# Fitting a helical minibinder to a PTS EIIB domain

The surface this binder covers has two parts: a patch of β-strands and loops, with a hydrophobic centre and a polar, partly basic rim, and a largely hydrophobic helical stretch near the N-terminus. Both belong to the target, a PTS EIIB type-1 domain-containing protein from Mycoplasmopsis. The binder has 79 residues and three helices.

Target sequence: MTTGDKWKIATLTIFTLGFCWVYWSVKNKKVKKLKKGEINKLDSSMDTLELINLLGGKSNISSVSNTISRIKVIINDKSIVQKDKLEQLKYVSGIMISSNNVSLVVGDYAKKLSEELNNEIAK

Starting binder sequence: SMEAEIMKELDKPYKFLEDILLSSDPNSKKLKKIVKSEAKIIHKSFKSEVLKSGIFSDEFINDMDEFKEEFLQSIDELN

The two are predicted to dock like this:
Amino acid sequence: MTTGDKWKIATLTIFTLGFCWVYWSVKNKKVKKLKKGEINKLDSSMDTLELINLLGGKSNISSVSNTISRIKVIINDKSIVQKDKLEQLKYVSGIMISSNNVSLVVGDYAKKLSEELNNEIAK
Amino acid sequence: SMEAEIMKELDKPYKFLEDILLSSDPNSKKLKKIVKSEAKIIHKSFKSEVLKSGIFSDEFINDMDEFKEEFLQSIDELN
């Protein structure tokens, strides 16, 4: 391991300690919305056809599911997934791509976006 | 939501670790081990704070665990 690599790792350790302070700040916010008014429609910026295209098209998508904060897309070929464009979407705040999976951090819209993607794919 | 903000903040150090590996030597088994070890430390630190708060669901805890495993898999797949 080079000296530069050691410096990069040491910098990351400091960043990790800094997260505890940021997490504390987030914890103190009471930002949860009332359940009935919160998530029954996608935001207007969430274009499901665009998202499918950036994931490599319907033929590249095997399944779509969600967690509380992410959508999980099982894909066939990661080389046709447009990672950079996915990261640029305003509603995407995190991305993880592997050979068989793309997961997108989309926040509270995760369930609704998964449902709408599945509806679009089934057409 | 607080869950979405935590996941957004967790993505940043994972992306930083990935960038270090890609800019140095993505084929190095030694560097991959170091990056994965740091990712596990980050996950453990975030998860500890989330658990201390007592306000997050088991489903969110599992979401954090899965996100870490997806990162570890993505590092293993780099060459």

All structures and outcomes here are computed predictions, and none has been checked by experiment. Mutations are always in the binder, and each mutant is compared with the parent sequence, meaning the best design so far.

## The strand face and its basic rim

In the binder's first helix, M7 rests on target V105 and D11 on target G94. Does M7F/D11F reduce affinity for the target? No, predicted affinity seems steady, and the parent sequence stays. The binder repositions, with F7 against target S69, R70 and V105, and F11 against G94 and V105. Lost contacts, including binder K15's hydrogen bond to the target I95 backbone, may offset the added packing.

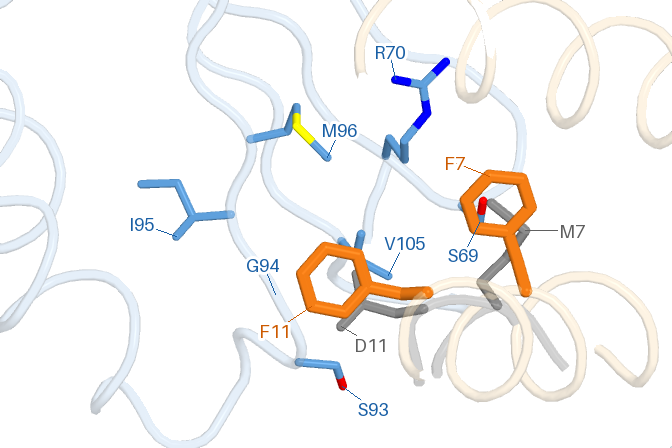
M7F and D11F, with old side chains in grey, new ones in orange, and target residues including R70, G94 and V105 in blue. These views use one predicted model apiece and draw its polar contacts as dashes; the text counts only contacts that most of the models share.

In the third helix, F60 grazes target I68, while E70 forms a salt bridge with target R70 and a hydrogen bond with S103. Is it true or false that F60Y/E70R strengthens binding? False; predicted binding gets much weaker. The mutant cannot be placed reliably. Repulsion between the new arginine and target R70 is plausible, though F60Y may contribute.

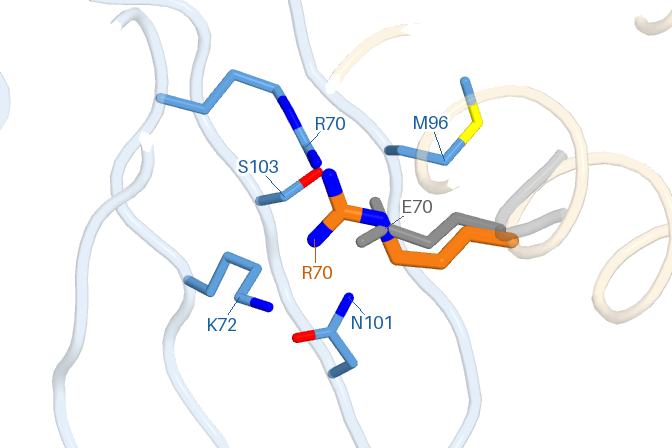
E70R laid onto the parent's pose, near target R70, K72 and S103.

Binder F67 lies across target R70, M96 and V105. How does F67L fare against the parent sequence? It is predicted to fare worse. Leucine keeps target R70 and M96 but loses V105, and the binder settles differently, suggesting that it takes the larger ring to span this patch.

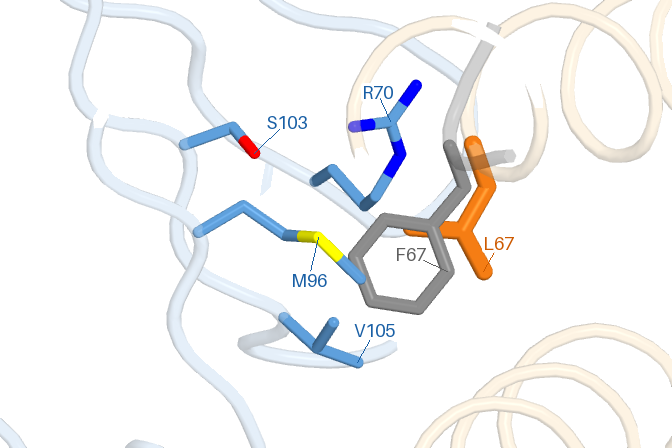
F67L beside target R70, M96, S103 and V105.

Binder D63 hydrogen-bonds to target T67 and S69 and pairs with the charge of R70. Is D63Q favourable or unfavourable for binding? Strongly unfavourable, by prediction. No dependable complex emerges. Glutamine is longer and uncharged, so it probably cannot maintain the compact polar network around the aspartate.

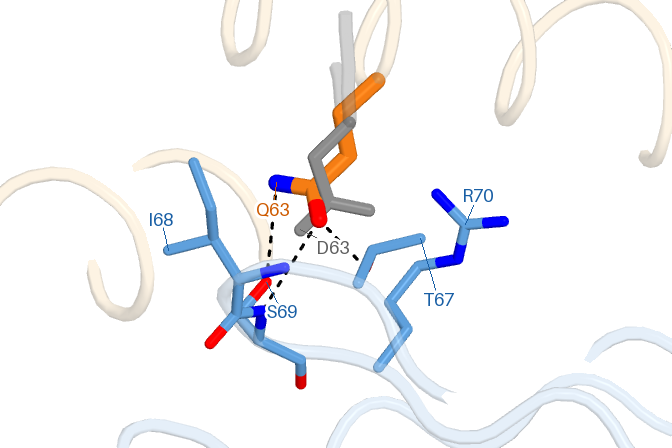
D63Q beside target T67, I68, S69 and R70.

Binder S74 only brushes target M96 and I97. Is S74F deleterious to binding? Yes, it is predicted to be highly deleterious. The binder's placement becomes uncertain, perhaps because a phenyl ring needs more room than this site offers.

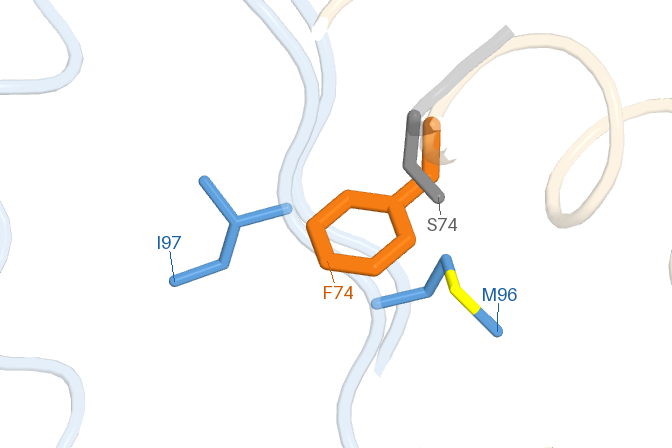
S74F beside target M96 and I97.

Binder K8 touches target S93, E9 touches target F19, and F67 covers target R70, M96 and V105; binder V50 has no regular partner. Does K8H/E9Y/V50W/F67A reduce affinity? Yes, predicted affinity falls sharply. There is no trustworthy arrangement to inspect. Given F67L, removing the ring is a likely cause, but the other mutations cannot be excluded.

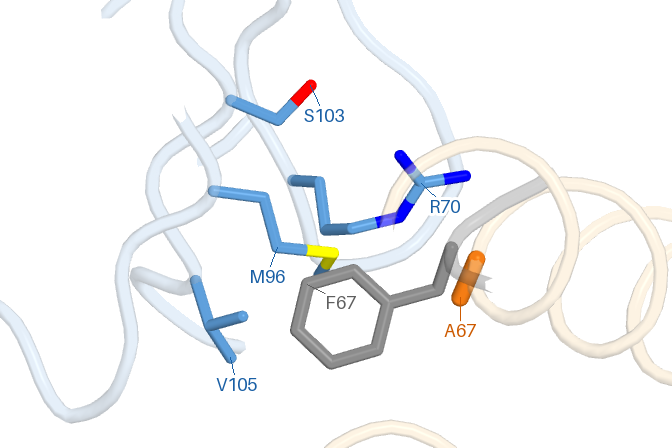
F67A beside target R70, M96, S103 and V105.

## Along the binder's first helix

Binder E5 makes no lasting contact with the target. Is it true that E5R strengthens binding? No; predicted binding is essentially unchanged, and the starting design remains the parent sequence. Arginine finds no partner either, which may be why reversing the charge matters so little.

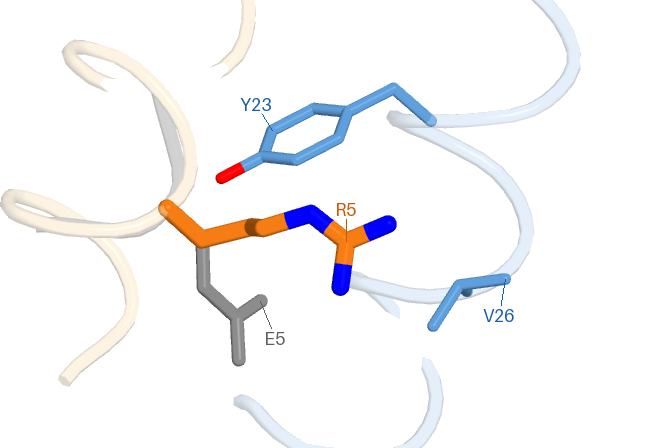
E5R with target Y23 and V26.

Binder D11 sits against target G94. How does D11Y compare with the parent sequence? It fares far better in the prediction and becomes the new parent sequence. Tyrosine spreads over target S93, G94 and M96, while binder K15 leaves target I95 for a salt bridge with E87, close to the like-charged K83.

Glycine has no side chain, so it probably leaves a flat space that a ring can cover. Phenylalanine here brings no gain alongside M7F, so either the hydroxyl matters or M7F masks a benefit.

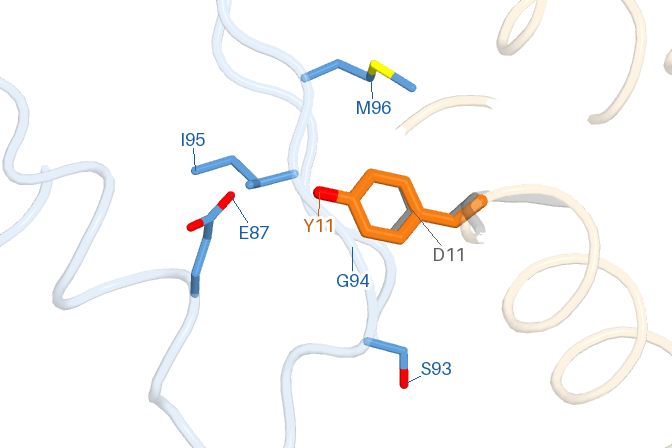
D11Y with target E87, S93, G94, I95 and M96.

Binder K15 now lies near target K83 and E87, and binder F71 leans on target M96. Is K15I/F71S favourable or unfavourable? Very unfavourable for predicted binding. I15 has no stable contact, S71 still reaches target M96, and binder F67 loses target V105. The missing salt bridge, thinner hydrophobic cover, or both could be responsible.

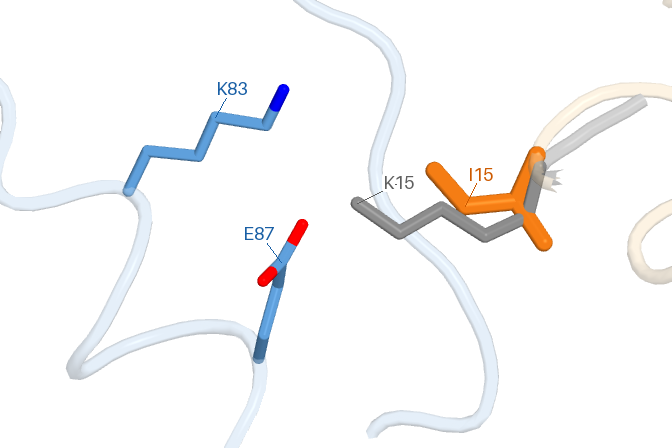
K15I with target K83 and E87.

In this parent sequence, E5 skims target Y23 and K27. Is E5K deleterious to binding? No, it is predicted to be neutral, and it is not kept. Lysine holds no contact, consistent with E5R. Target I68 exchanges binder F60 and D63 for binder E3, with little apparent effect.

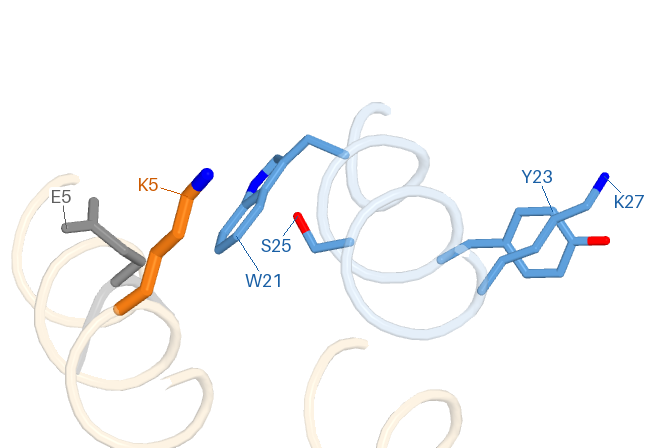
E5K with target W21, Y23, S25 and K27.

Binder K8, E9 and F71 meet target S93, Y23 and M96 respectively, and binder S45 just reaches target L17. Does K8Q/E9G/S45M/F71L reduce affinity? Yes, computed affinity drops steeply. Q8 and L71 keep their partners, G9 and M45 have none, and binder Y14 loses target M96. Glycine may destabilise the helix, and F71 again loses its ring, but neither effect is isolated.

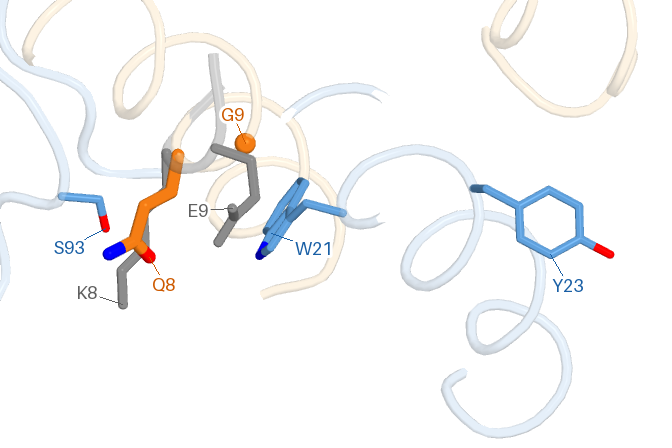
K8Q and E9G with target W21, Y23 and S93.

## Between the target's helical stretch and its strands

Binder P13 rests on target L12. The other contacts at stake are faint: E5 with target Y23 and K27, I20 with target D5, K8 and I9, and S74 with target M96 and I97. True or false: does E5K/P13N/I20K/S74V strengthen binding? True, predicted binding improves, and all four mutations enter the parent sequence.

K5 now meets target W21, K20 meets target W7, V74 sits on target M96, and N13 grazes target I14 and F15. Valine may fill a space too small for phenylalanine, and removing proline may relax the helix, though the credit cannot be divided.

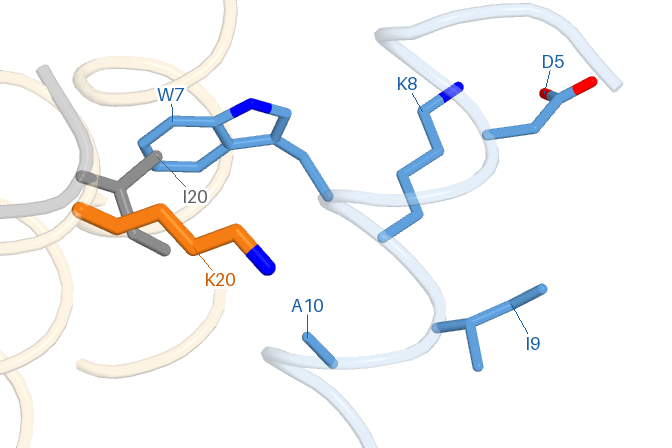
I20K with target D5, W7, K8, I9 and A10.

Binder M7, K8 and V74 touch target R70, S93 and M96 respectively, while Y11 covers target S93 through M96. How does M7Y/K8T/Y11Q/V74R fare? Far worse, according to the prediction. No reliable complex is found. Losing the ring at position 11 and crowding position 74 are both plausible causes, in line with the single mutants there.

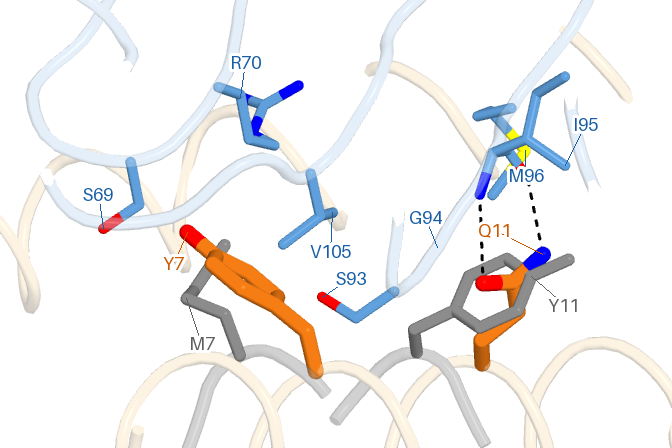
Y11Q and M7Y with target residues including R70, G94, M96 and V105.

Binder E3 contacts target I68, which binder S57 also brushes. I42 lies on target T11 and F15, and E66 forms salt bridges with target R70 and K72. Is E3Q/I42M/S57W/E66Q favourable or unfavourable? Neither; modelled binding looks unchanged, and the parent sequence stays.

Q3 and W57 engage the target stretch from K33 to K36, M42 loses contact, and Q66 hydrogen-bonds to target K72. Gains may balance losses, or these contacts may simply count for little.

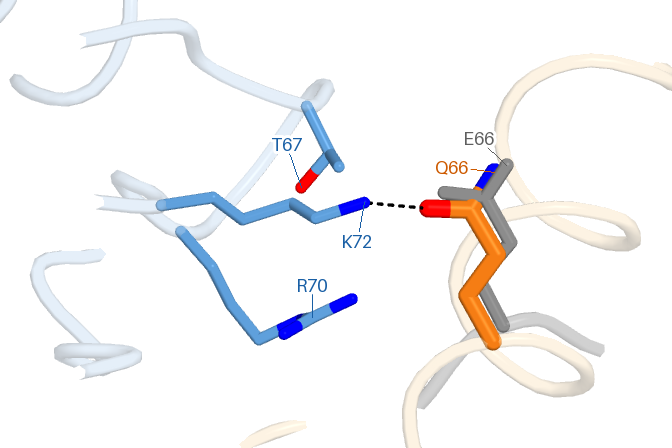
E66Q with target T67, R70 and K72.

Binder M7 lies against target R70, and E38 against target K8 and T11. Is M7I/E38R deleterious to binding? No; it is predicted to be advantageous, and both mutations are carried forward. As the binder resettles, I7 reaches target V105 as well as R70, while R38 has no regular partner. Binder Y11 gains a hydrogen bond to the target I95 backbone, and binder I6 meets target W21. Isoleucine may fit the strand face more snugly, but either mutation could drive the movement.

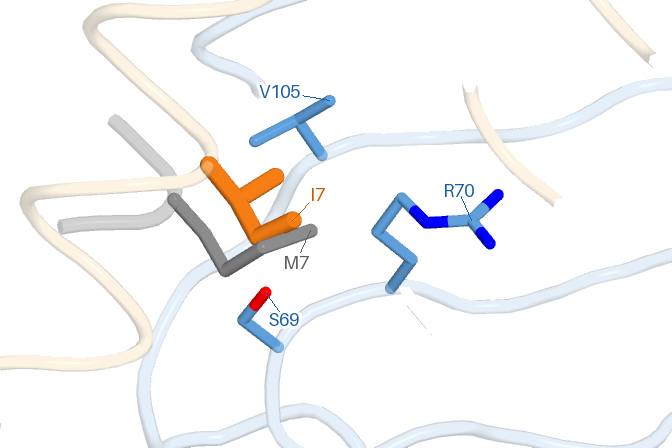
M7I with target S69, R70 and V105.

Binder M2 skims target N28 and I6 touches target W21. Binder I7 and F67 share target R70 and V105, with F67 also on M96. Does M2F/I6L/I7E/F67N reduce affinity? Yes, predicted affinity decreases greatly.

F2 finds target S25 and L6 keeps W21, but E7 turns to hydrogen-bond with target S69, and N67 retains only R70. Binder D63 also loses its salt bridge. Polar side chains at positions 7 and 67 probably suit the hydrophobic centre poorly.

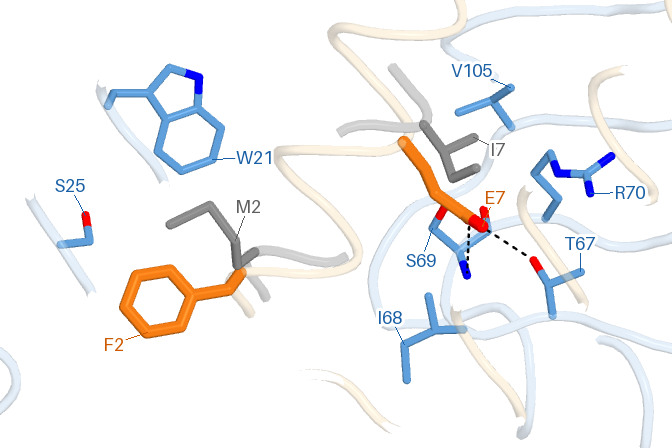
I7E and M2F with target residues including S25, S69, R70 and V105.

## The outer edges of the interface

Binder F46 rests on target L17, and E77 lies against target S98 and S99, hydrogen-bonding to the latter. Binder R38 and S57 lack consistent partners. Is it true that R38W/F46W/S57H/E77H strengthens binding? No; predicted binding gets much weaker.

The binder moves, with W38 on target I9, A10 and T13 and W46 on target F19. Neither histidine holds a contact, and binder Q73 lets go of target S98. The new aromatic packing may fail to repay the lost hydrogen bonds.

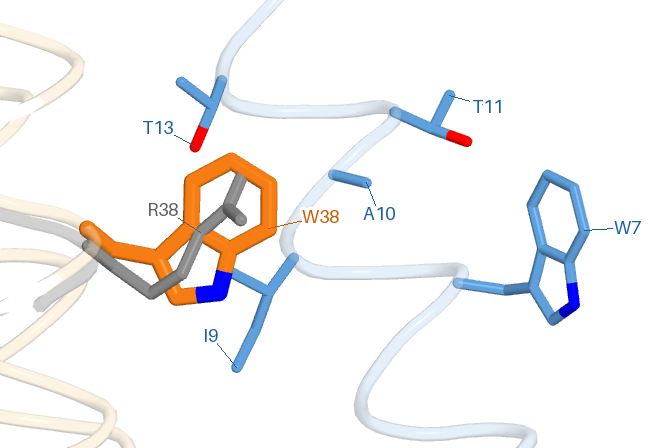
R38W with target W7, I9, A10, T11 and T13.

Binder M2 lightly touches target N28, as N13 does target T13, I14 and L17; binder L21 and I42 make no lasting contact. How does M2D/N13P/L21Y/I42T fare? It is predicted to fare worse. P13 sits on target I14, Y21 grazes target W7, and D2 and T42 are unpartnered. The binder shifts, and its Y11 loses target M96. Restoring proline may distort the helix near that tyrosine, although this is not tested alone.

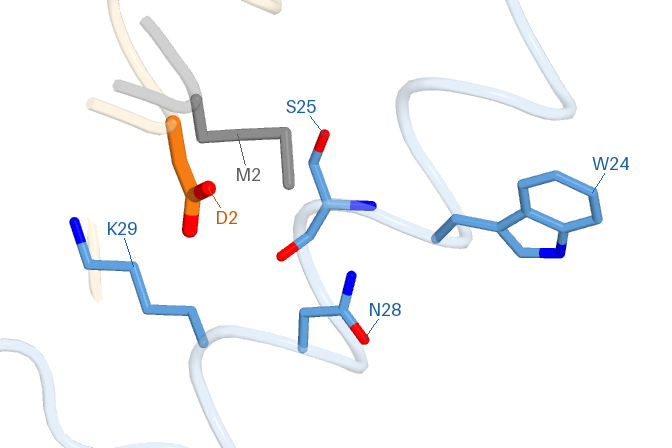
M2D with target W24, S25, N28 and K29.

Binder K20 no longer has a regular target partner. Is K20I favourable or unfavourable for binding? Neither; it looks neutral in the prediction and is not adopted. Isoleucine reaches target K8, while binder I6 loses target W21 and a few other contacts form. Position 20 seems to tolerate either side chain.

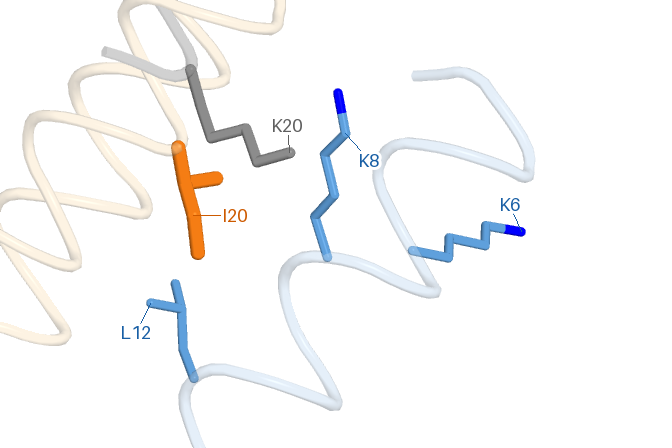
K20I with target K6, K8 and L12.

## What this surface wants from a binder

The best design carries E5K/M7I/D11Y/P13N/I20K/E38R/S74V. It is predicted to bind far better than the start, with a confidently modelled interface.

Final binder sequence: SMEAKIIKELYKNYKFLEDKLLSSDPNSKKLKKIVKSRAKIIHKSFKSEVLKSGIFSDEFINDMDEFKEEFLQVIDELN

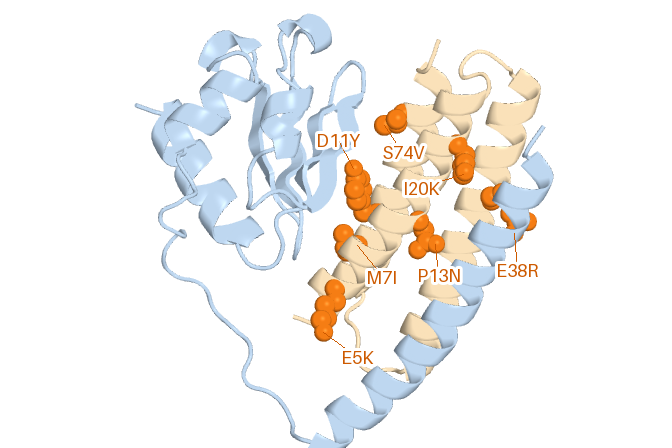
The whole final complex, with the target in pale blue, the binder in pale orange, and side chains that differ from the start as orange spheres.

Above all, the predictions favour covering the target's strand face around G94, M96 and V105. The clearest evidence is for tyrosine at binder position 11 and phenylalanine at 67. Isoleucine at 7, phenylalanine at 71 and a compact valine at 74 complete the patch, though their support comes from combined mutations.

Around it, the predictions favour matched polar groups, especially aspartate at binder position 63 facing target T67 and R70. Glutamates at binder positions 70 and 77, facing target R70 and S99 respectively, also look worth keeping. Binder positions 5 and 20 tolerate the substitutions tried.

The changes to avoid are bulk at binder position 74, a smaller side chain at 67 and glutamine at 63. Less certainly, the predictions also disfavour positive charge at 70, negative charge at 7, and glycine or proline within the first helix. Extra contacts with the target's helical stretch do not appear to make up for losses on the strand face and its rim.